# Design review: a minibinder against a Bradyrhizobium DUF2285 domain-containing protein

The binder covered a patch of β-strands on its target, the DUF2285 domain-containing protein from Bradyrhizobium, together with a neighbouring helical segment. Much of this surface was nonpolar, with arginines along one edge.

Target sequence: MVRLNARKPNEAEANVRRLADFNAERHAVIGVDGVPLVVMKRNGVRVPLEIHGLSVVTAAFTPVYELHDLDDLTAQAELLRRLQRFTDADFRAVQRPSLAADERLQQALIALDESLKGKTYRQIAIAIFGEKKVTEEWHSHSQFLRDRTRRLVAKGTELMKGGYRGLLA

Starting binder, a helical design of 84 residues: MAELLEEAQRAIRRVVESDGDDPEELERLEEVIEEFKRSAPPELAEKADAAYLAVRLARFGSREIREEVLDYLRELVAEQEAAS

Computed backbone of the complex, before any changes:
């Protein structure tokens, strides 16, 4: 997991940022250990960031990107490359297909949000897969859609409790 | 603009007045900011998004995170009063 710290901006520094400079949707999540996360999403690409200091969210800051170890360097480097691309206006013009892992993460975050609103598993499935698919498959013999929805809610709940770092790192 | 902004400002003040100790006021504030955010003019869009993220962190975060968010919300109230 990449950790984003905010250092107080220096007027002479050229690398002062605001979270909005990363041209992406932002979703706030709190892990089980109380660590605040912001998930940035653009064109199906998701970048989870561990946020240290509310000033990252509310103010201009000089970013410090921390890596905790080198064991998953390729994955961590890819997260940084995705984050860099979110500052690029031209990235908006190019649509990339999402990876299967990214799609499941998106679905888990939707499942979490709907579950926090008190929605039923069927309503959550509608939000994720669409009403037509749910109407056709919800009562199927295999229970595939029901089981998939339960797993997505469980994954989203785990992300809220801090499991998010293990799934992306 | 004026109606949704005023609702958001009132909701912020209610949370500040209760020192963030009322989960229902935090939930209401999140709902109002989310609605305002959808129609916010460009000059307020970044601030609306930041407030929305901060309130979600306060609702689900530790007491320490909630205290930081309250300080931020108090600053917003002070800015609103200075501008009026």
């Amino acid at each position: 997991m990449v950790r984003l710290n905010a250092r107080k901006p220096n007027e002479a520094e050229a690398n002062v940022r605001r979270l909005a400079d990363f041209n992406a949707e932002r979703h706030a999540v709190i892990g089980v250990d109380g660590v605040p996360l912001v998930v940035m999403k653009r064109n199906g690409v998701r970048v989870p960031l561990e946020i240290h200091g509310l000033s990252v969210v509310t103010a201009a800051f000089t970013p410090v990107y921390e890596l905790h170890d080198l064991d998953d360097l390729t994955a961590q480097a890819e997260l940084l490359r995705r984050l860099q691309r979110f500052t690029d206006a031209d990235f908006r013009a190019v649509q990339r297909p999402s990876l299967a892992a990214d799609e499941r993460l998106q679905q888990a975050l939707i499942a979490l949000d709907e579950s926090l609103k008190g929605k039923t598993y069927r309503q959550i499935a509608i939000a994720i897969f669409g009403e037509k698919k749910v109407t056709e498959e919800w009562h199927s013999h295999s229970q595939f859609l029901r089981d998939r929805t339960r797993r997505l809610v469980a994954k989203g709940t785990e992300l809220m409790k801090g499991g998010y770092r293990g799934l992306l790192a | 603009m004026a109606e949704l902004l005023e609702e958001a400002q009132r909701a912020i003040r209610r949370v500040v007045e209760s020192d963030g100790d009322d989960p229902e006021e935090l939930e209401r504030l999140e709902e109002v900011i989310e609605e305002f955010k959808r129609s916010a003019p460009p000059e307020l869009a970044e601030k609306a998004d930041a407030a929305y993220l901060a309130v979600r962190l306060a609702r689900f975060g530790s007491r320490e995170i909630r205290e930081e968010v309250l300080d931020y919300l108090r600053e917003l109230v002070a800015e609103q009063e200075a501008a009026s």

All structures and outcomes here were computed rather than measured, so real binding may differ.

In the starting design, binder helix 3 lay across the strands, while helix 4 rested on target Pro36, Leu54 and Thr58. Each mutant was made from the current lead, meaning the best design so far, and compared with it.

## 1. Positions 50, 53 and 68

With isoleucine in place of Ala50, asparagine in place of Leu53 and arginine in place of Glu68, the first mutant was far inferior by the score. It could not be placed reliably on the target.

Binder Leu53 had packed against target Arg26, His27, Ala28 and Val57, Ala50 had grazed target Val57 and Thr58, and Glu68 had leaned on target Leu54. Burying a polar amide, adding a branched side chain or reversing a charge could each have been responsible.

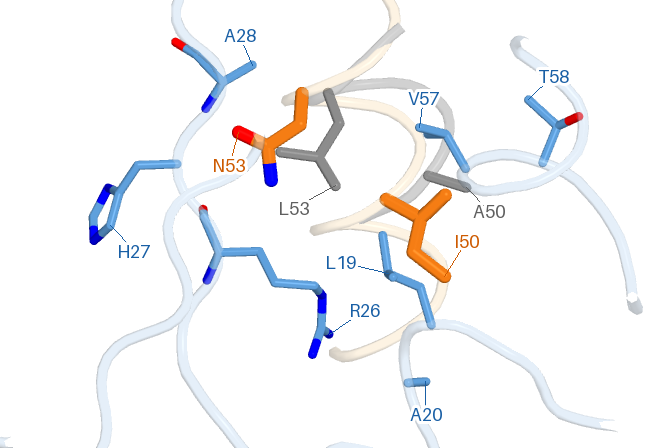
Asparagine in place of Leu53 and isoleucine in place of Ala50, laid onto the earlier pose near target Ala28, Val57 and Thr58, with old side chains gray, new ones orange and target residues blue. Only one of the repeated predictions is pictured each time, with dashes for its possible hydrogen bonds; the text goes by what most predictions agree on, which may be fewer bonds.

## 2. Positions 60, 68 and 72

Glutamine in place of Phe60, aspartate in place of Glu68 and alanine in place of Tyr72 gave a far inferior design by the score, with no dependable binding arrangement.

The original residues had covered target Ile30, Leu54 and Thr58, respectively. Every replacement offered less nonpolar surface, so several contacts may have failed together.

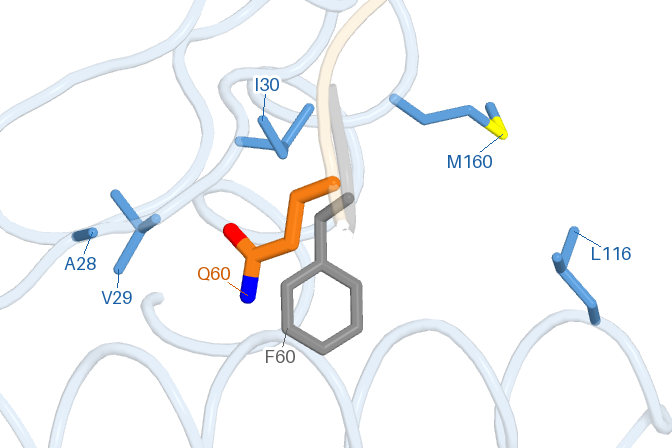
Glutamine in place of Phe60, near target Ala28, Val29 and Ile30.

## 3. Position 57

Phenylalanine in place of Leu57 was superior by the score, and this mutant became the current lead.

The leucine had reached target Ala28 and Pro36. The ring kept both and extended over Ile30, Leu37 and Val38, suggesting that this hydrophobic stretch had room for a broader, flatter side chain. Nearby, binder Ala50 settled against target Val57, Arg56 packed against target Ala28, and Glu68 gained a hydrogen bond to the backbone of target Leu54.

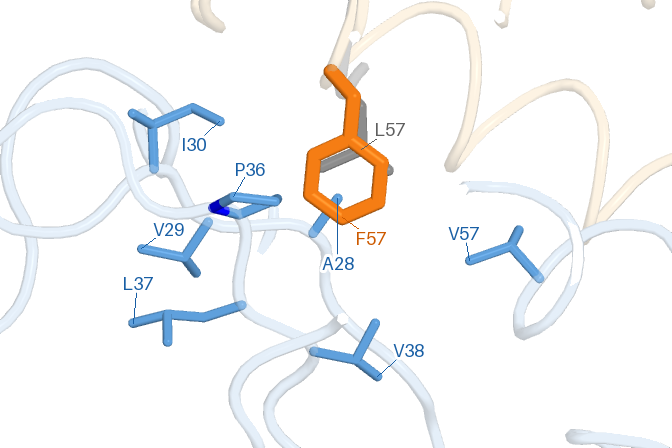
Phenylalanine in place of Leu57, with target Ala28, Ile30, Pro36, Leu37 and Val38.

## 4. Position 53

By the score, phenylalanine in place of Leu53 was far inferior.

The ring retained the leucine's partners, target Arg26, His27, Ala28 and Val57, and added Val38, while binder Ala50 gained target Thr58. However, binder Phe57 lost target Leu37 and Val38. The two rings, one helical turn apart, probably competed for the same space.

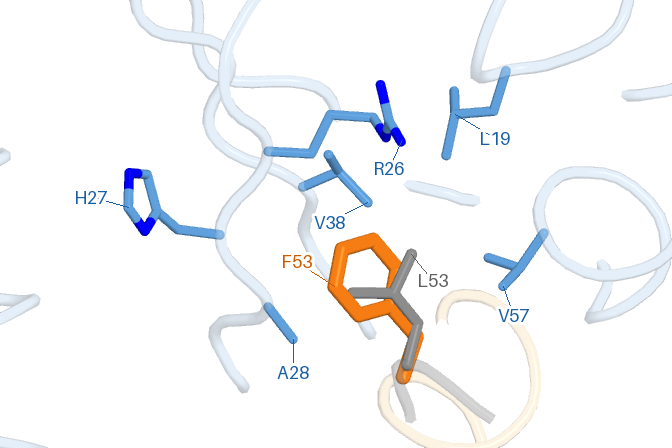
Phenylalanine in place of Leu53, among target Arg26, His27, Ala28, Val38 and Val57.

## 5. Positions 49, 56 and 72

A mutant carrying phenylalanine in place of Asp49, lysine in place of Arg56 and phenylalanine in place of Tyr72 proved far inferior by the score. Its position on the target was uncertain.

In the current lead, Asp49 formed a salt bridge with target Arg26, Arg56 lay against target Ala28, and Tyr72 covered target Leu54 and Thr58. Removing the acid was a plausible cost, although it could not be separated from the two milder substitutions.

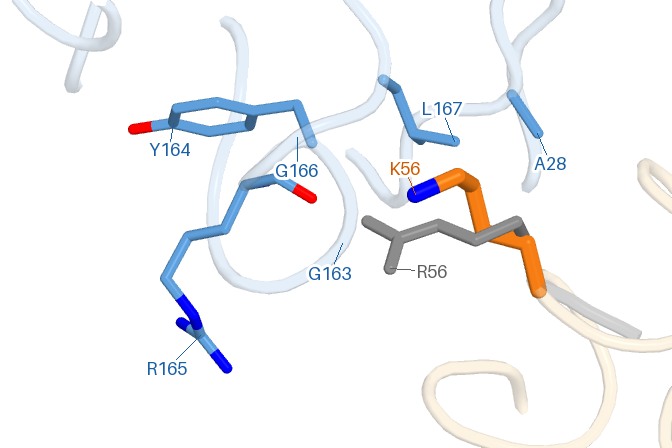
Lysine in place of Arg56, laid onto the earlier pose near target Ala28, Tyr164 and Arg165.

## 6. Position 50

Tyrosine in place of Ala50 left the design far inferior by the score.

The alanine's methyl group had sat directly against target Val57, and with tyrosine no convincing complex emerged. Helix 3 probably passed too close to the target here to admit a ring.

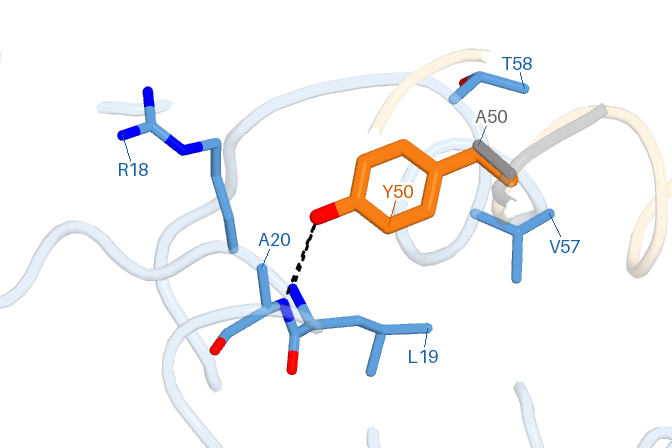
Tyrosine in place of Ala50, near target Leu19, Val57 and Thr58.

## 7. Position 60

The mutant with leucine in place of Phe60 was inferior by the score.

Both side chains rested on target Ile30, so the contacts alone did not explain the difference. The ring may simply have covered it more fully.

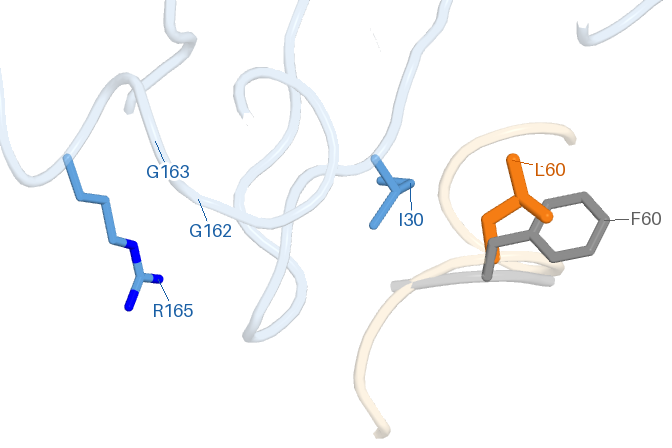
Leucine in place of Phe60, beside target Ile30.

## 8. Positions 4, 54 and 72

Together, alanine in place of Leu4, leucine in place of Ala54 and leucine in place of Tyr72 were superior by the score. All three were carried forward.

Binder Ala54 had only brushed target Leu54 and Val57, whereas leucine packed against Val57, possibly filling a gap. Binder Leu72 kept target Leu54 and exchanged Thr58 for Ser55. Binder Ala50 and Leu76 picked up target Thr58, and Phe57 gained target Leu54 as Val69 lost it. Position 4 made no lasting target contact in either form. No substitution could be credited individually.

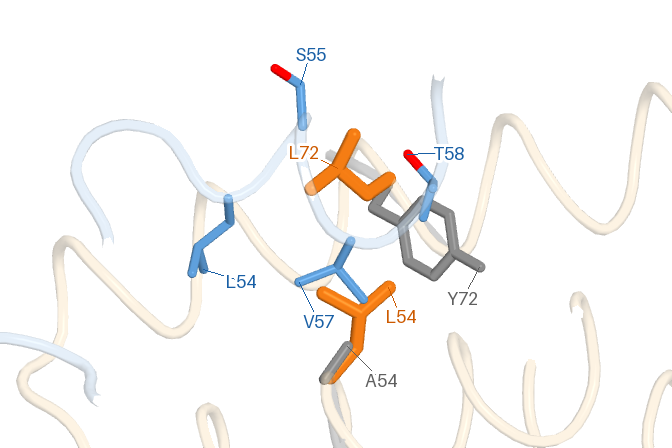
Leucine in place of both Tyr72 and Ala54, with the old binder laid onto the new pose near target Leu54, Ser55, Val57 and Thr58.

## 9. Positions 9, 34 and 72

Isoleucine in place of Gln9, arginine in place of Glu34 and glutamate in place of Leu72 produced a superior design by the score, which became the current lead.

Binder Glu72 packed against target Leu54 and Thr58 and hydrogen-bonded to the latter, a sensible pairing because threonine offers both a methyl and a hydroxyl. On helix 2, Arg34 reached target Leu99, where the glutamate had made no steady contact. Position 9 stayed off the interface.

Elsewhere, binder Tyr52 gained a hydrogen bond to target Asp102, and binder Leu54 met target Leu54. Binder Glu30 also came near target Glu103, a possible repulsion. The improvement belonged to the combination.

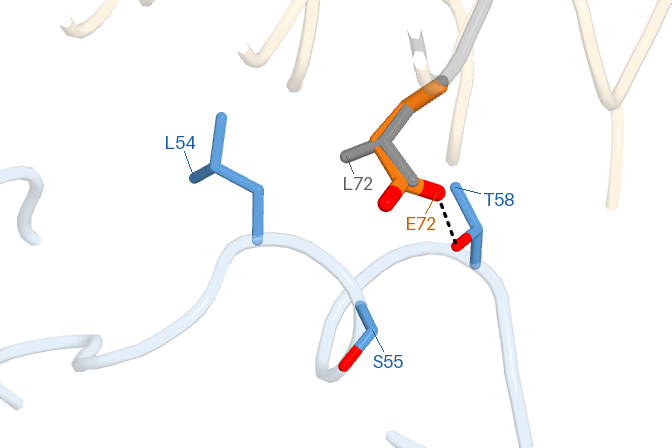
Glutamate in place of Leu72, with the old binder laid onto the new pose near target Leu54, Ser55 and Thr58.

## 10. Positions 46, 56 and 68

Combining tyrosine in place of Glu46, glycine in place of Arg56 and leucine in place of Glu68 made a far inferior mutant by the score.

Tyr46 hydrogen-bonded to target Arg18 and the backbone of Thr58 and Ala59, but gave up the salt bridge to Arg18. Arg56 had engaged target Ala28, Asp102 and Glu103, whereas glycine, which also tends to destabilize helices, scarcely reached Ala28. Leu68 lost the hydrogen bond to the backbone of target Leu54. The binder shifted and its Arg34 left target Leu99, so the new hydrogen bonds apparently fell short of replacing what was lost.

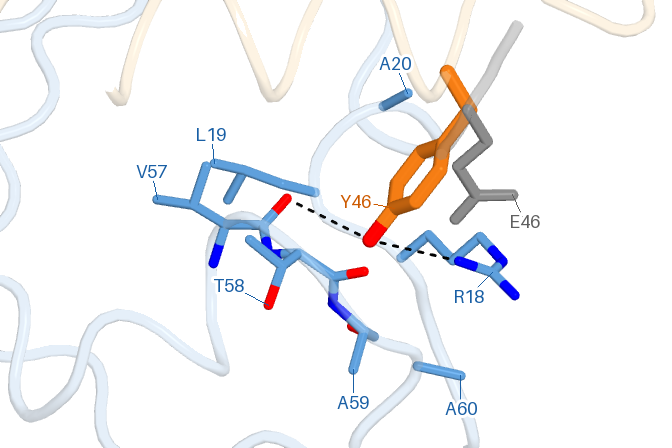
Tyrosine in place of Glu46, near target Arg18, Thr58 and Ala59.

## 11. Position 49

Glutamate in place of Asp49 came out inferior by the score.

The longer acid still touched target Arg26 but no longer formed the salt bridge. Binder Glu46 paired with Arg26 instead, abandoning target Arg18, and Tyr52 lost its hydrogen bond to target Asp102. Since the charge was unchanged, length seemed to decide whether each arginine kept its own partner.

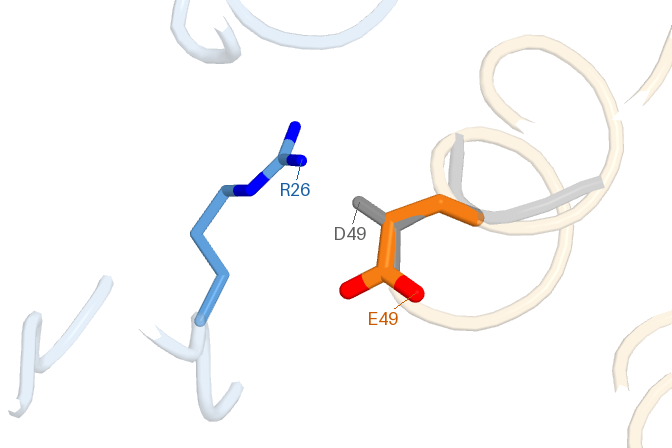
Glutamate in place of Asp49, with the old binder laid onto the new pose beside target Arg26.

## 12. Position 27

With arginine in place of Glu27, the design was inferior by the score.

Neither side chain at this helix 2 position contacted the target consistently, leaving the result unexplained by the interface.

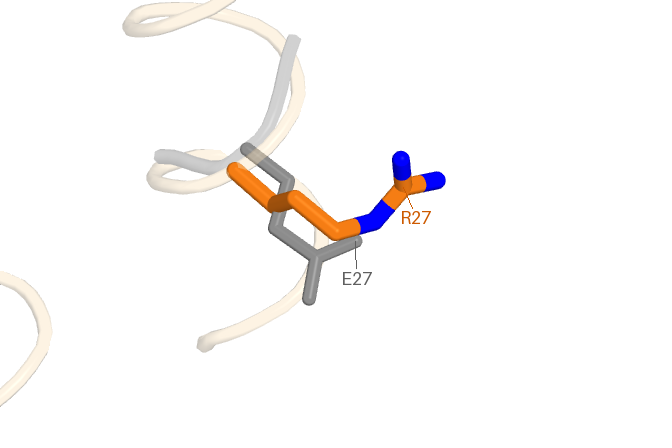
Arginine in place of Glu27, with no target residue close enough to draw.

## 13. Positions 56, 60 and 68

Lysine in place of Arg56, leucine in place of Phe60 and alanine in place of Glu68 were jointly far inferior by the score.

Lys56 kept target Ala28 but lost the backbone hydrogen bond to Asp102 and the salt bridge to Glu103. Leu60 kept target Ile30 but lost Gln106, and Ala68 hardly reached target Leu54. The binder moved, breaking the target contacts of Arg34 and Tyr52. Lysine may have been unable to mimic arginine's branched hydrogen-bonding group, although Leu60 had already been unfavorable alone.

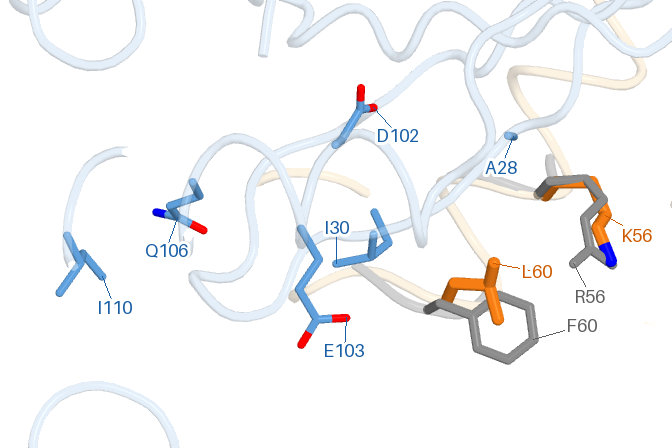
Lysine in place of Arg56 and leucine in place of Phe60, near target Ala28, Ile30, Asp102, Glu103 and Gln106.

## 14. Positions 59, 65 and 68

The mutant with tyrosine in place of Arg59, valine in place of Ile65 and alanine in place of Glu68 was inferior by the score.

Tyr59 found no steady partner to replace the salt bridge with target Glu103. Val65 still met target Pro36, and Ala68 touched target Leu54 without the hydrogen bond. Binder Tyr52 and Arg56 also lost their hydrogen bonds to target Asp102, which suggested a mainly polar cost.

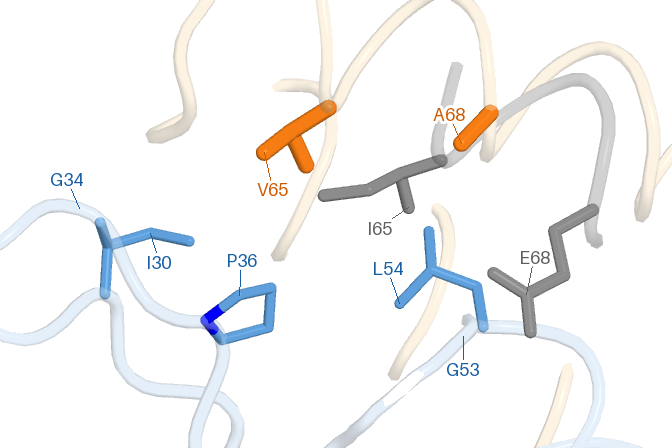
Valine in place of Ile65 and alanine in place of Glu68, near target Pro36 and Leu54.

## 15. Positions 37, 54 and 68

Arginine in place of Lys37, glutamate in place of binder Leu54 and histidine in place of Glu68 yielded a far inferior mutant by the score, with no trustworthy placement.

Lys37 had only skimmed target Pro97, while Glu68 had bonded to the backbone of target Leu54. Binder Leu54 had nestled among target Leu54, Val57 and Thr58. Burying a charge there was a likely problem, though it was never tested alone.

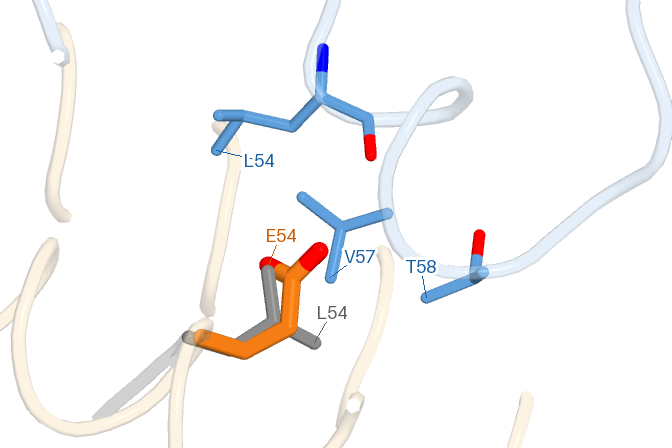
Glutamate in place of binder Leu54, laid onto the earlier pose near target Leu54, Val57 and Thr58.

## The resulting design

Mutant 9 was the best overall, far superior to the start by the score and with a confidently predicted interface. It carried Ala4, Ile9, Arg34, Leu54, Phe57 and Glu72.

Final sequence: MAEALEEAIRAIRRVVESDGDDPEELERLEEVIREFKRSAPPELAEKADAAYLLVRFARFGSREIREEVLDELRELVAEQEAAS

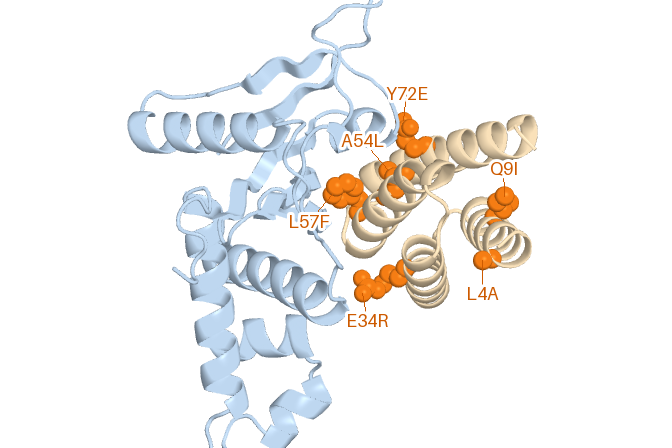
The final complex, with the target pale blue, the binder pale orange and side chains that differ from the start as orange spheres.

## What this target wanted from a binder

The predictions favored a closely fitted hydrophobic centre on helix 3. Single substitutions supported phenylalanine at 57 over the target strands, phenylalanine at 60 against target Ile30, leucine at 53 and a small residue at 50. Leucine at 54 and glutamate at 72, both facing the target's Leu54 to Thr58 segment, were supported only in combination.

Around that centre, the predictions favored complementary polar groups: binder Asp49 for target Arg26, Glu46 for target Arg18, Arg56 and Arg59 for the target's acidic Asp102 and Glu103 patch, and Glu68 for the backbone of target Leu54. Of these, only position 49 was tested alone.

They argued against rings at 50 or 53, a longer acid at 49 and arginine at 27. Less certainly, they also disfavored polar side chains at 53 or 54 and the removal of charged partners from the rim.